# Side-chain chemistry at a nanobody interface with an excisionase

A helical surface that mixes charged and aliphatic side chains poses a double problem: a binder must cover the hydrophobic groups without leaving nearby polar groups short of partners. The excisionase of Arthrobacter sp. H-02-3 presented such a site, with arginine, glutamate and aspartate lying among leucines, and the binder examined here was a 125-residue nanobody. All structures were modeled, and every statement about binding is a prediction drawn from those models rather than a measurement.

Target sequence: MVNDLLAPTELGARLGKSQAALAQWRYLGVGPKFIKLGRNIRYRASDVEAWLDRQTMQRTGDTADGAS

Starting nanobody: QVQLVESGGGSVQAGGSLRLSCAASGSIDTIIVMGWFRQAPGKEREGVAALSTLTGKTYYADSVKGRFTVSLDNAKNTVYLQMNSLKPEDTALYYCAARRYGLRGWHRERAYRYWGQGTQVTVSA

In silico complex, binder last:
């Protein structure tokens, strides 16, 4: 498995999200994990994939905390 | 939106090989997973293989593991299914499918939004 790094513009294209939306996610702590490399933001592809998998699980009545 | 076109189907004898192609076009930047399904006559459609376009990770049904390989050519936006050591049981209509979510549940056909028309594979004894 290869951990490629994606720039926010690349991630936005892949998720169909604006740069403003991604920035808001980072501020609110609700999106995929990210890395600060100086002034630059990068995302590991594996972290994005893990985040997407968590979104899928939550939708079908599954909860990690058993609330359903 | 997203259009998927399969090709490469045909007839071969048992033990033979075929390579299926699935060309994707349209709004494909947001496609995260591409998969292959098959439906034999009188049976339900089943997942065969899937690939993440983010990580390159792949999954296979147990019945094809070791014989089939899924791969992606990003430059051509084309996913391939290399089918080796084919058996008569592999005879089916093969479909390419795509979705915007990750690999969890990759074998569940209801999780895929976009579908091709299918390509026939026939394996004779």

Numbering runs sequentially along each chain and follows no antibody scheme. Changes always refer to the nanobody, and each round was built on and compared with the current lead, initially the starting design.

## Round 1. S52N + Y101V

S52 in CDR2 hydrogen-bonded to target E49, while Y101 in CDR3 grazed target T56. The variant ranked far worse and could not be placed reliably on the target. Asparagine may have been too long for the serine's position, although the valine could also have been responsible.

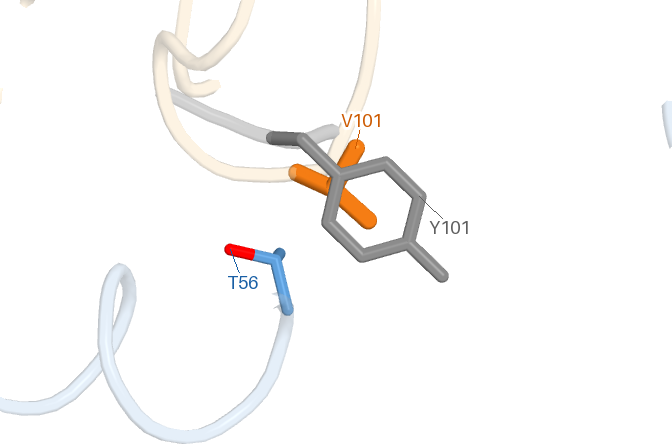
Y101V beside target T56, with the old side chain in gray, the new one in orange and the target in blue. Dashes in these pictures mark polar contacts in a single prediction; some don't hold up in repeat predictions, and the text doesn't count them.

## Round 2. T53S + G102Y + R104Y

T53 in CDR2 hydrogen-bonded to target R14. In CDR3, G102 brushed target L52, D53 and T56, while R104 lay against target D53 and M57 and bonded to that aspartate through the backbone. The calculation strongly disfavored this combination. No dependable pose emerged, possibly because a tyrosine ring could not fit where glycine had been.

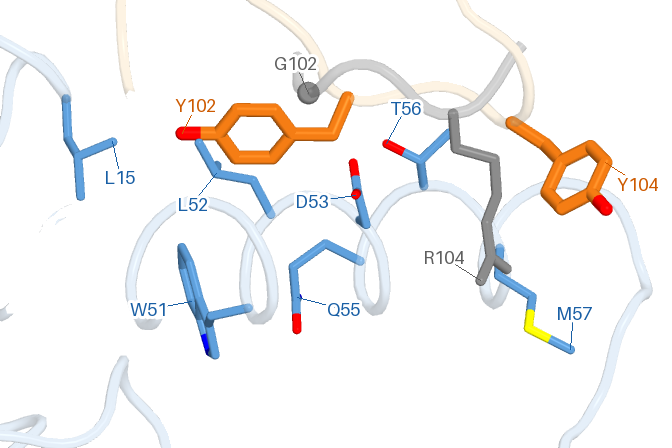
G102Y and R104Y, overlaid on the earlier pose, near target L52, D53, T56 and M57.

## Round 3. K57R + L103G + R113D

K57 in CDR2 lightly touched target E49. In CDR3, L103 made a backbone hydrogen bond to target D53, and R113 had no lasting contact. These changes were predicted to impair binding severely, and the pose became uncertain. Glycine may have loosened the loop, or the added aspartate may have been unwelcome near an acidic surface.

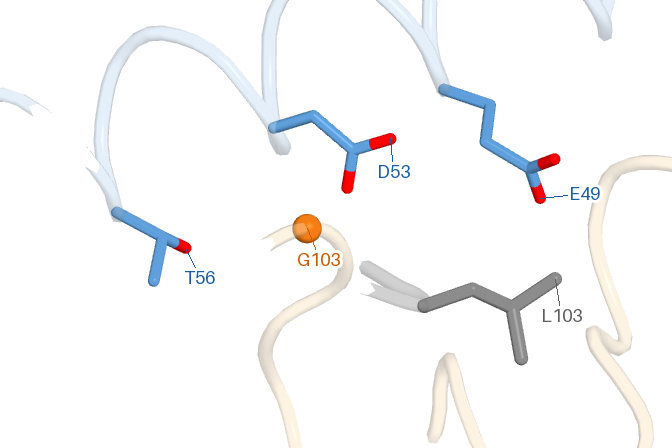
L103G, overlaid on the earlier pose, with target E49, D53 and T56.

## Round 4. I32F + K57M + R104W

I32 in CDR1 rested against target L52, K57 skimmed target E49, and R104 met target D53 and M57. The design ranked much lower, with no trustworthy placement. Adding two aromatic rings while removing two positive charges could have harmed both steric and electrostatic fit.

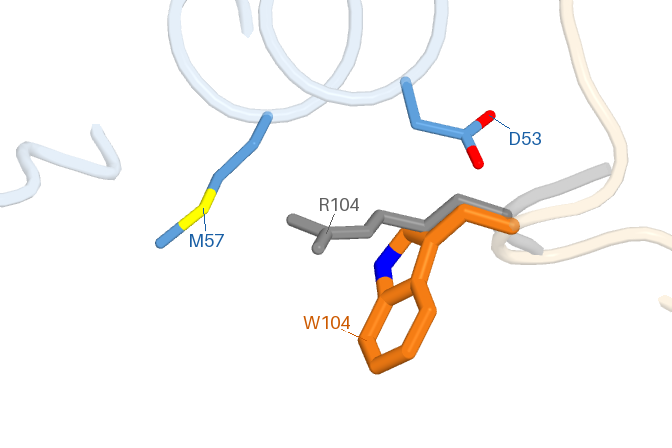
R104W, overlaid on the earlier pose, beside target D53 and M57.

## Round 5. I32L + K57R

I32, which contacted target L52, was exchanged for its isomer, and K57, at the edge of target E49, for another basic residue. The ranking was essentially unchanged, so the current lead stayed. L32 still met target L52 and R57 only grazed target E49, as might be expected when size and charge are largely conserved.

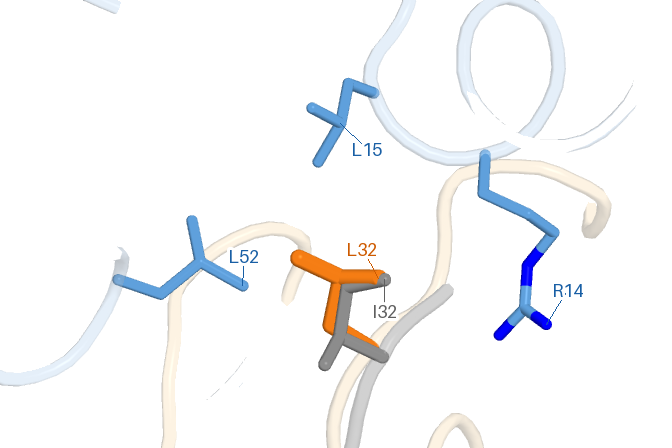
I32L among target R14, L15 and L52.

## Round 6. S52D + L103I + R104H

S52 had hydrogen-bonded to target E49. L103 and R104 had both made backbone bonds to target D53, with R104 also reaching target M57. Predicted binding diminished sharply, and the model settled on no convincing pose. Repulsion between the new aspartate and target E49 was a plausible cause, though it was not tested alone.

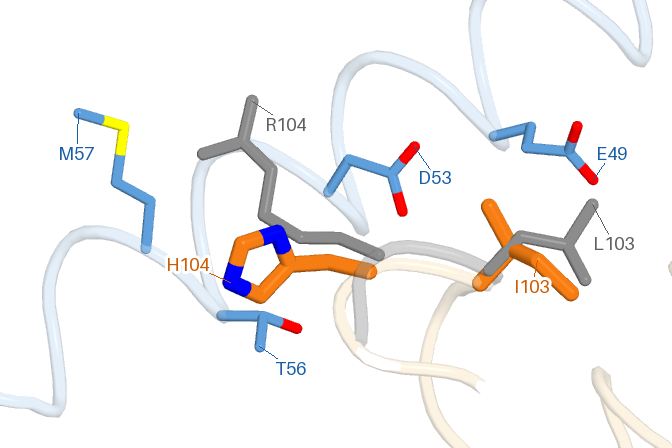
R104H and L103I, overlaid on the earlier pose, near target E49, D53, T56 and M57.

## Round 7. T30S + R104T

T30 in CDR1 leaned on target R14, and R104 extended over target D53 and M57. This pair ranked worse than the current lead, and its placement was unreliable. Both replacements were smaller, so they may have left too little surface against the target.

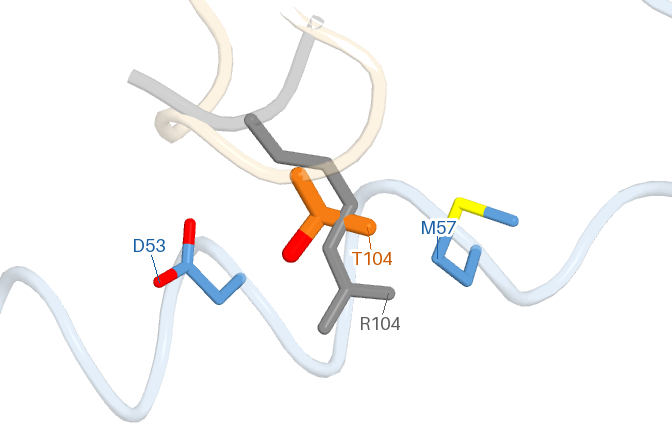
R104T next to target D53 and M57.

## Round 8. T30I + I32V

Both positions lay in CDR1, with T30 against target R14 and I32 against target L52. The variant was heavily disfavored by the calculation and yielded no credible complex. Losing a hydroxyl at one position or reach at the other might have unsettled the loop, but no contacts were available to distinguish these explanations.

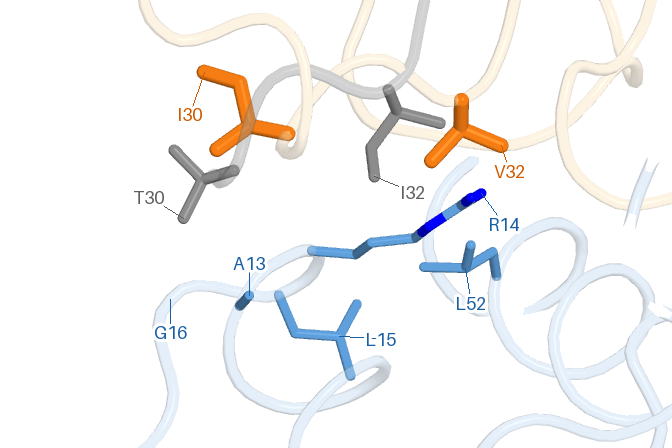
T30I and I32V near target A13, R14, L15, G16 and L52.

## Round 9. D29N + S52G

D29 in CDR1 made a backbone hydrogen bond to target R14, and S52 bonded to target E49. The variant ranked about level with the current lead and was not adopted. N29 kept the backbone bond, whereas G52 merely brushed target E49 and R104 lost its bond to target D53. New contacts of L54, T55 and R104 with target R14, S46 and T56, respectively, may have compensated. The serine hydroxyl was apparently dispensable in this setting.

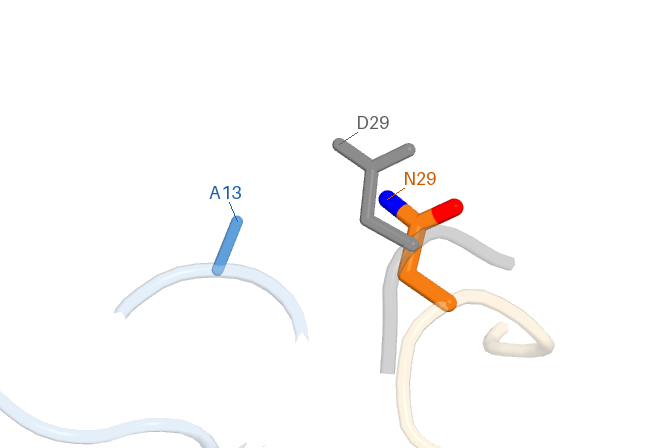
D29N beside target A13.

## Round 10. T53R + L54R + Y101T

In CDR2, T53 bonded to target R14 and L54 nestled against target V48 and E49, while Y101 in CDR3 just reached target T56. The three changes ranked far worse, leaving the pose unresolved. Two long, positive side chains may have crowded the site and repelled target R14, despite the acidic residues nearby.

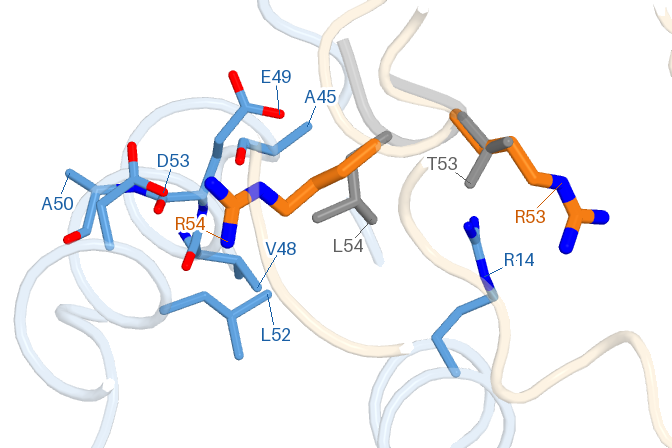
L54R and T53R, overlaid on the earlier pose, near target R14, V48, E49 and L52.

## Round 11. D29L + K57R + L103I

D29 and L103 made backbone hydrogen bonds to target R14 and D53, respectively, and K57 had marginal contact with target E49. The combination was predicted to improve binding and became the current lead. Both backbone bonds survived, and I103 gained contact with target E49. R57 had no persistent contact, and T55 lost its hydrogen bond to that glutamate. The extra packing by isoleucine may have helped, although its contribution was not isolated.

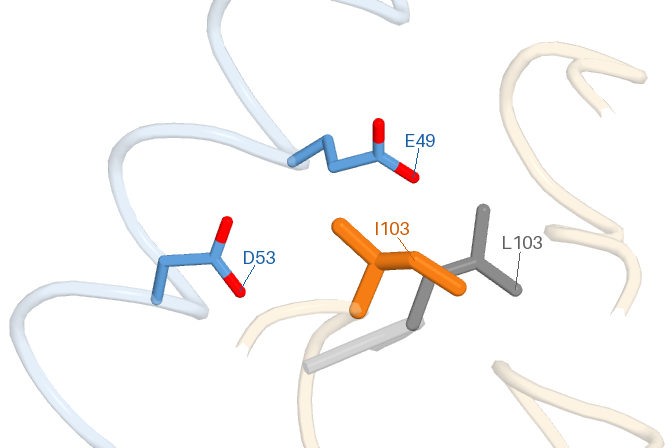
L103I with target E49 and D53.

## Round 12. I32L + Y101G

I32 contacted target L52, and Y101 by now rested on target T56 and R59. The variant ranked higher, and both changes were carried forward. L32 lay against target R14 instead, while G101 made no stable contact. Because I32L had been part of a neutral pair in round 5, removing the tyrosine may have mattered, perhaps by letting CDR3 relax. The background had changed, however, and the contacts alone did not explain the gain.

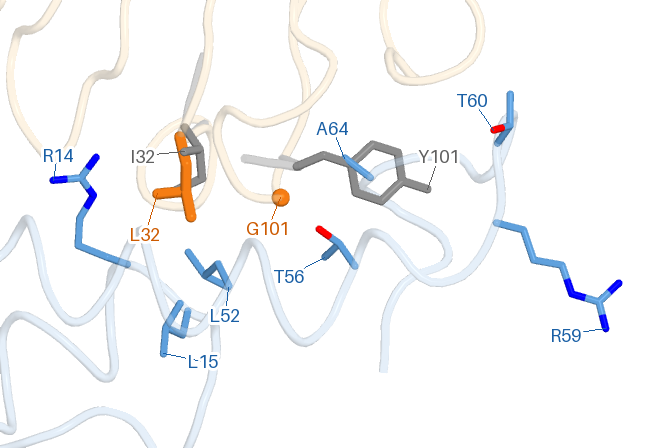
I32L and Y101G with target R14, L15, L52, T56 and R59.

## Round 13. L54V + T55D + G102D

In CDR2, L54 met target V48 and E49, and T55 covered target A45, S46 and E49. G102 skirted target L52, D53 and T56. The calculation disfavored these changes by a wide margin and gave no secure pose. The new carboxylates were probably poor neighbors for target E49 and D53, and valine also shortened a contacting side chain.

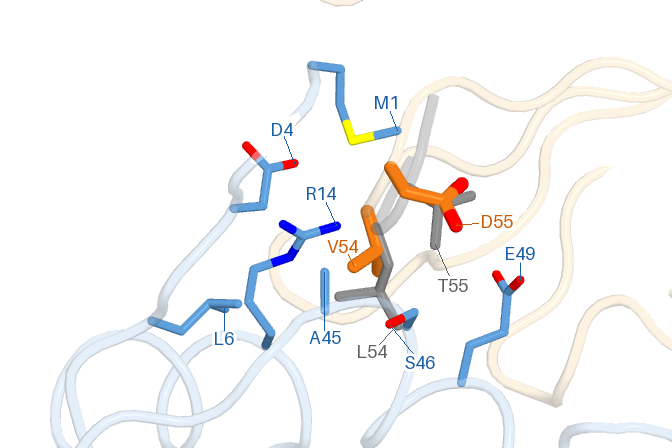
L54V and T55D, overlaid on the earlier pose, near target R14, A45, S46 and E49.

## Round 14. R100Y + A111T

Within CDR3, R100 lay against target D65 and A111 grazed target A64. The pair was predicted to boost binding and became the current lead. The pose shifted, with Y100 contacting target L15 and L52 and hydrogen-bonding to the backbone of target L15. T111 had no consistent contact. Tyrosine therefore seemed the likelier contributor, since its ring can cover leucines while its hydroxyl satisfies a backbone group.

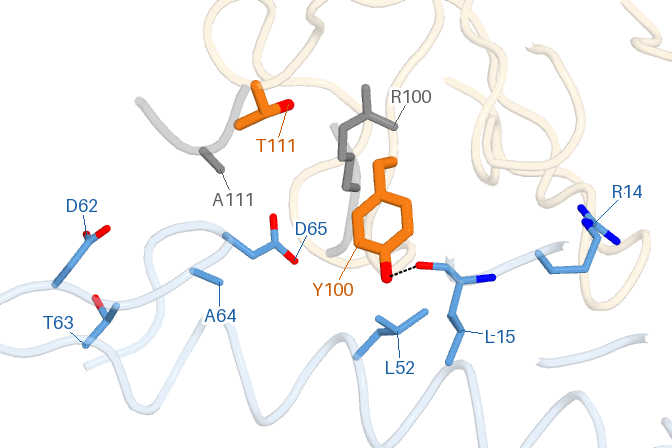
R100Y and A111T with target L15, L52, A64 and D65.

## Round 15. Y100K + G101F

Y100 engaged target L15 and L52, and G101 lightly touched target L52. The variant ranked lower and was set aside. K100 made no lasting contact, while F101 reached target T56. L32 moved from target R14 back to target L52, and L29 left target A13. Hydrogen bonds gained from T53 to target R14 and from T55 to target E49 apparently could not compensate, consistent with an important role for the tyrosine.

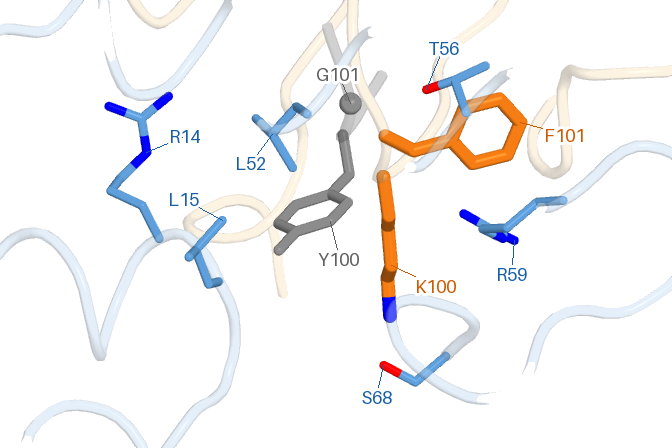
Y100K and G101F near target L15, L52, T56 and R59.

## Round 16. T55R + R104Y

T55 sat against target A45 and E49, and R104 against target D53 and M57, with a backbone bond to the aspartate. These changes were predicted to impair binding. Yet R55 kept the threonine's contacts, added target S46 and formed a salt bridge with target E49, while Y104 preserved the arginine's contacts. The contacts thus did not explain the decline, although losing positive charge near target D53 could have contributed.

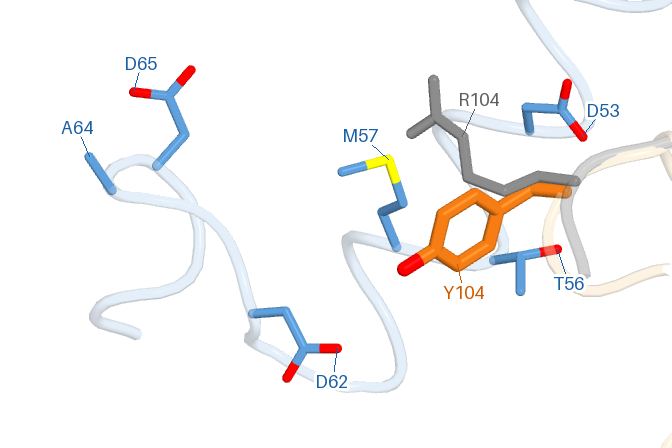
R104Y near target D53, T56 and M57.

## Round 17. L54F + I103Y

L54 and I103 both rested on target E49, and I103 also made a backbone bond to target D53. The design ranked much worse and lacked a reliable pose. Two rigid rings may have demanded more room around the glutamate than the aliphatic side chains had.

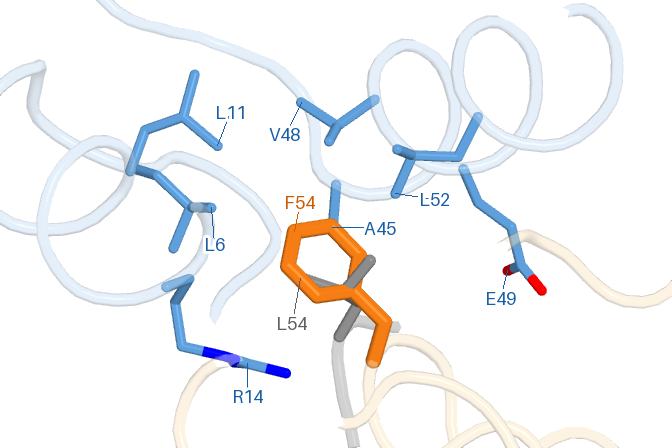
L54F among target L6, R14, V48, E49 and L52.

## Round 18. L54A + G105F

L54 contacted target E49, whereas G105 in CDR3 had no regular partner. Predicted binding diminished greatly, and no well-defined complex was obtained. Alanine may have left a gap, or phenylalanine may have disrupted a loop conformation that needed glycine.

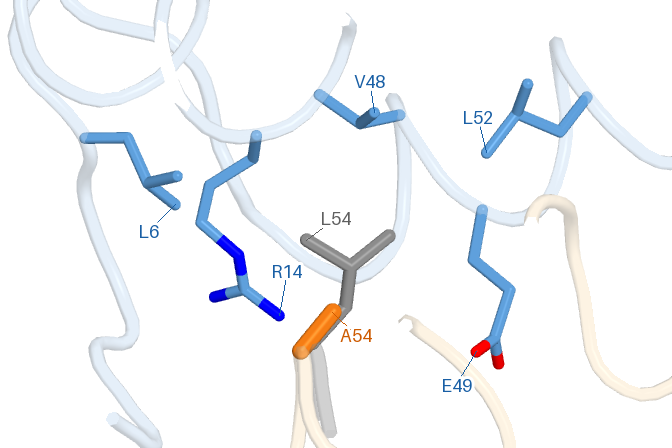
L54A, overlaid on the earlier pose, near target R14, V48, E49 and L52.

## Requirements of the site

The best design was the one from round 14, carrying D29L + I32L + K57R + R100Y + G101 in place of tyrosine + L103I + A111T. It ranked far better than the start, and its interface was predicted with confidence.

Final nanobody: QVQLVESGGGSVQAGGSLRLSCAASGSILTILVMGWFRQAPGKEREGVAALSTLTGRTYYADSVKGRFTVSLDNAKNTVYLQMNSLKPEDTALYYCAARYGGIRGWHRERTYRYWGQGTQVTVSA

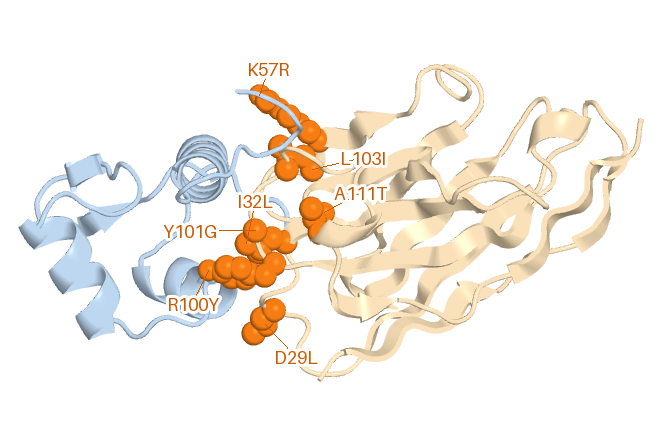
The final complex, with the target in pale blue, the nanobody in pale orange and the side chains that differ from the start as orange spheres.

The predictions favored aliphatic side chains in CDR1, with L29 on target A13 and L32 on target R14, and hydrogen bonds to that arginine from T53 and, through the backbone, L29. Around target E49 they favored compact residues: S52 as a hydrogen-bond partner, and L54, T55 and I103 for packing. Framework N74 added a contact with target M1. In CDR3, they favored tyrosine at 100 to cover target L15 and L52, followed by glycine at 101. I103 and R104 held target D53 through backbone bonds, with the arginine also reaching target M57.

Because changes always came in groups, the warnings remain inferences. Every variant that replaced L54, G102 or R104 ranked lower, as did those placing carboxylates near target E49 and D53 or adding bulk at nanobody positions 52 and 55, even when a salt bridge formed. Overall, the predictions favored closely fitted hydrophobic side chains and preserved backbone hydrogen bonds, without added acidity or crowding against the target's acidic helix.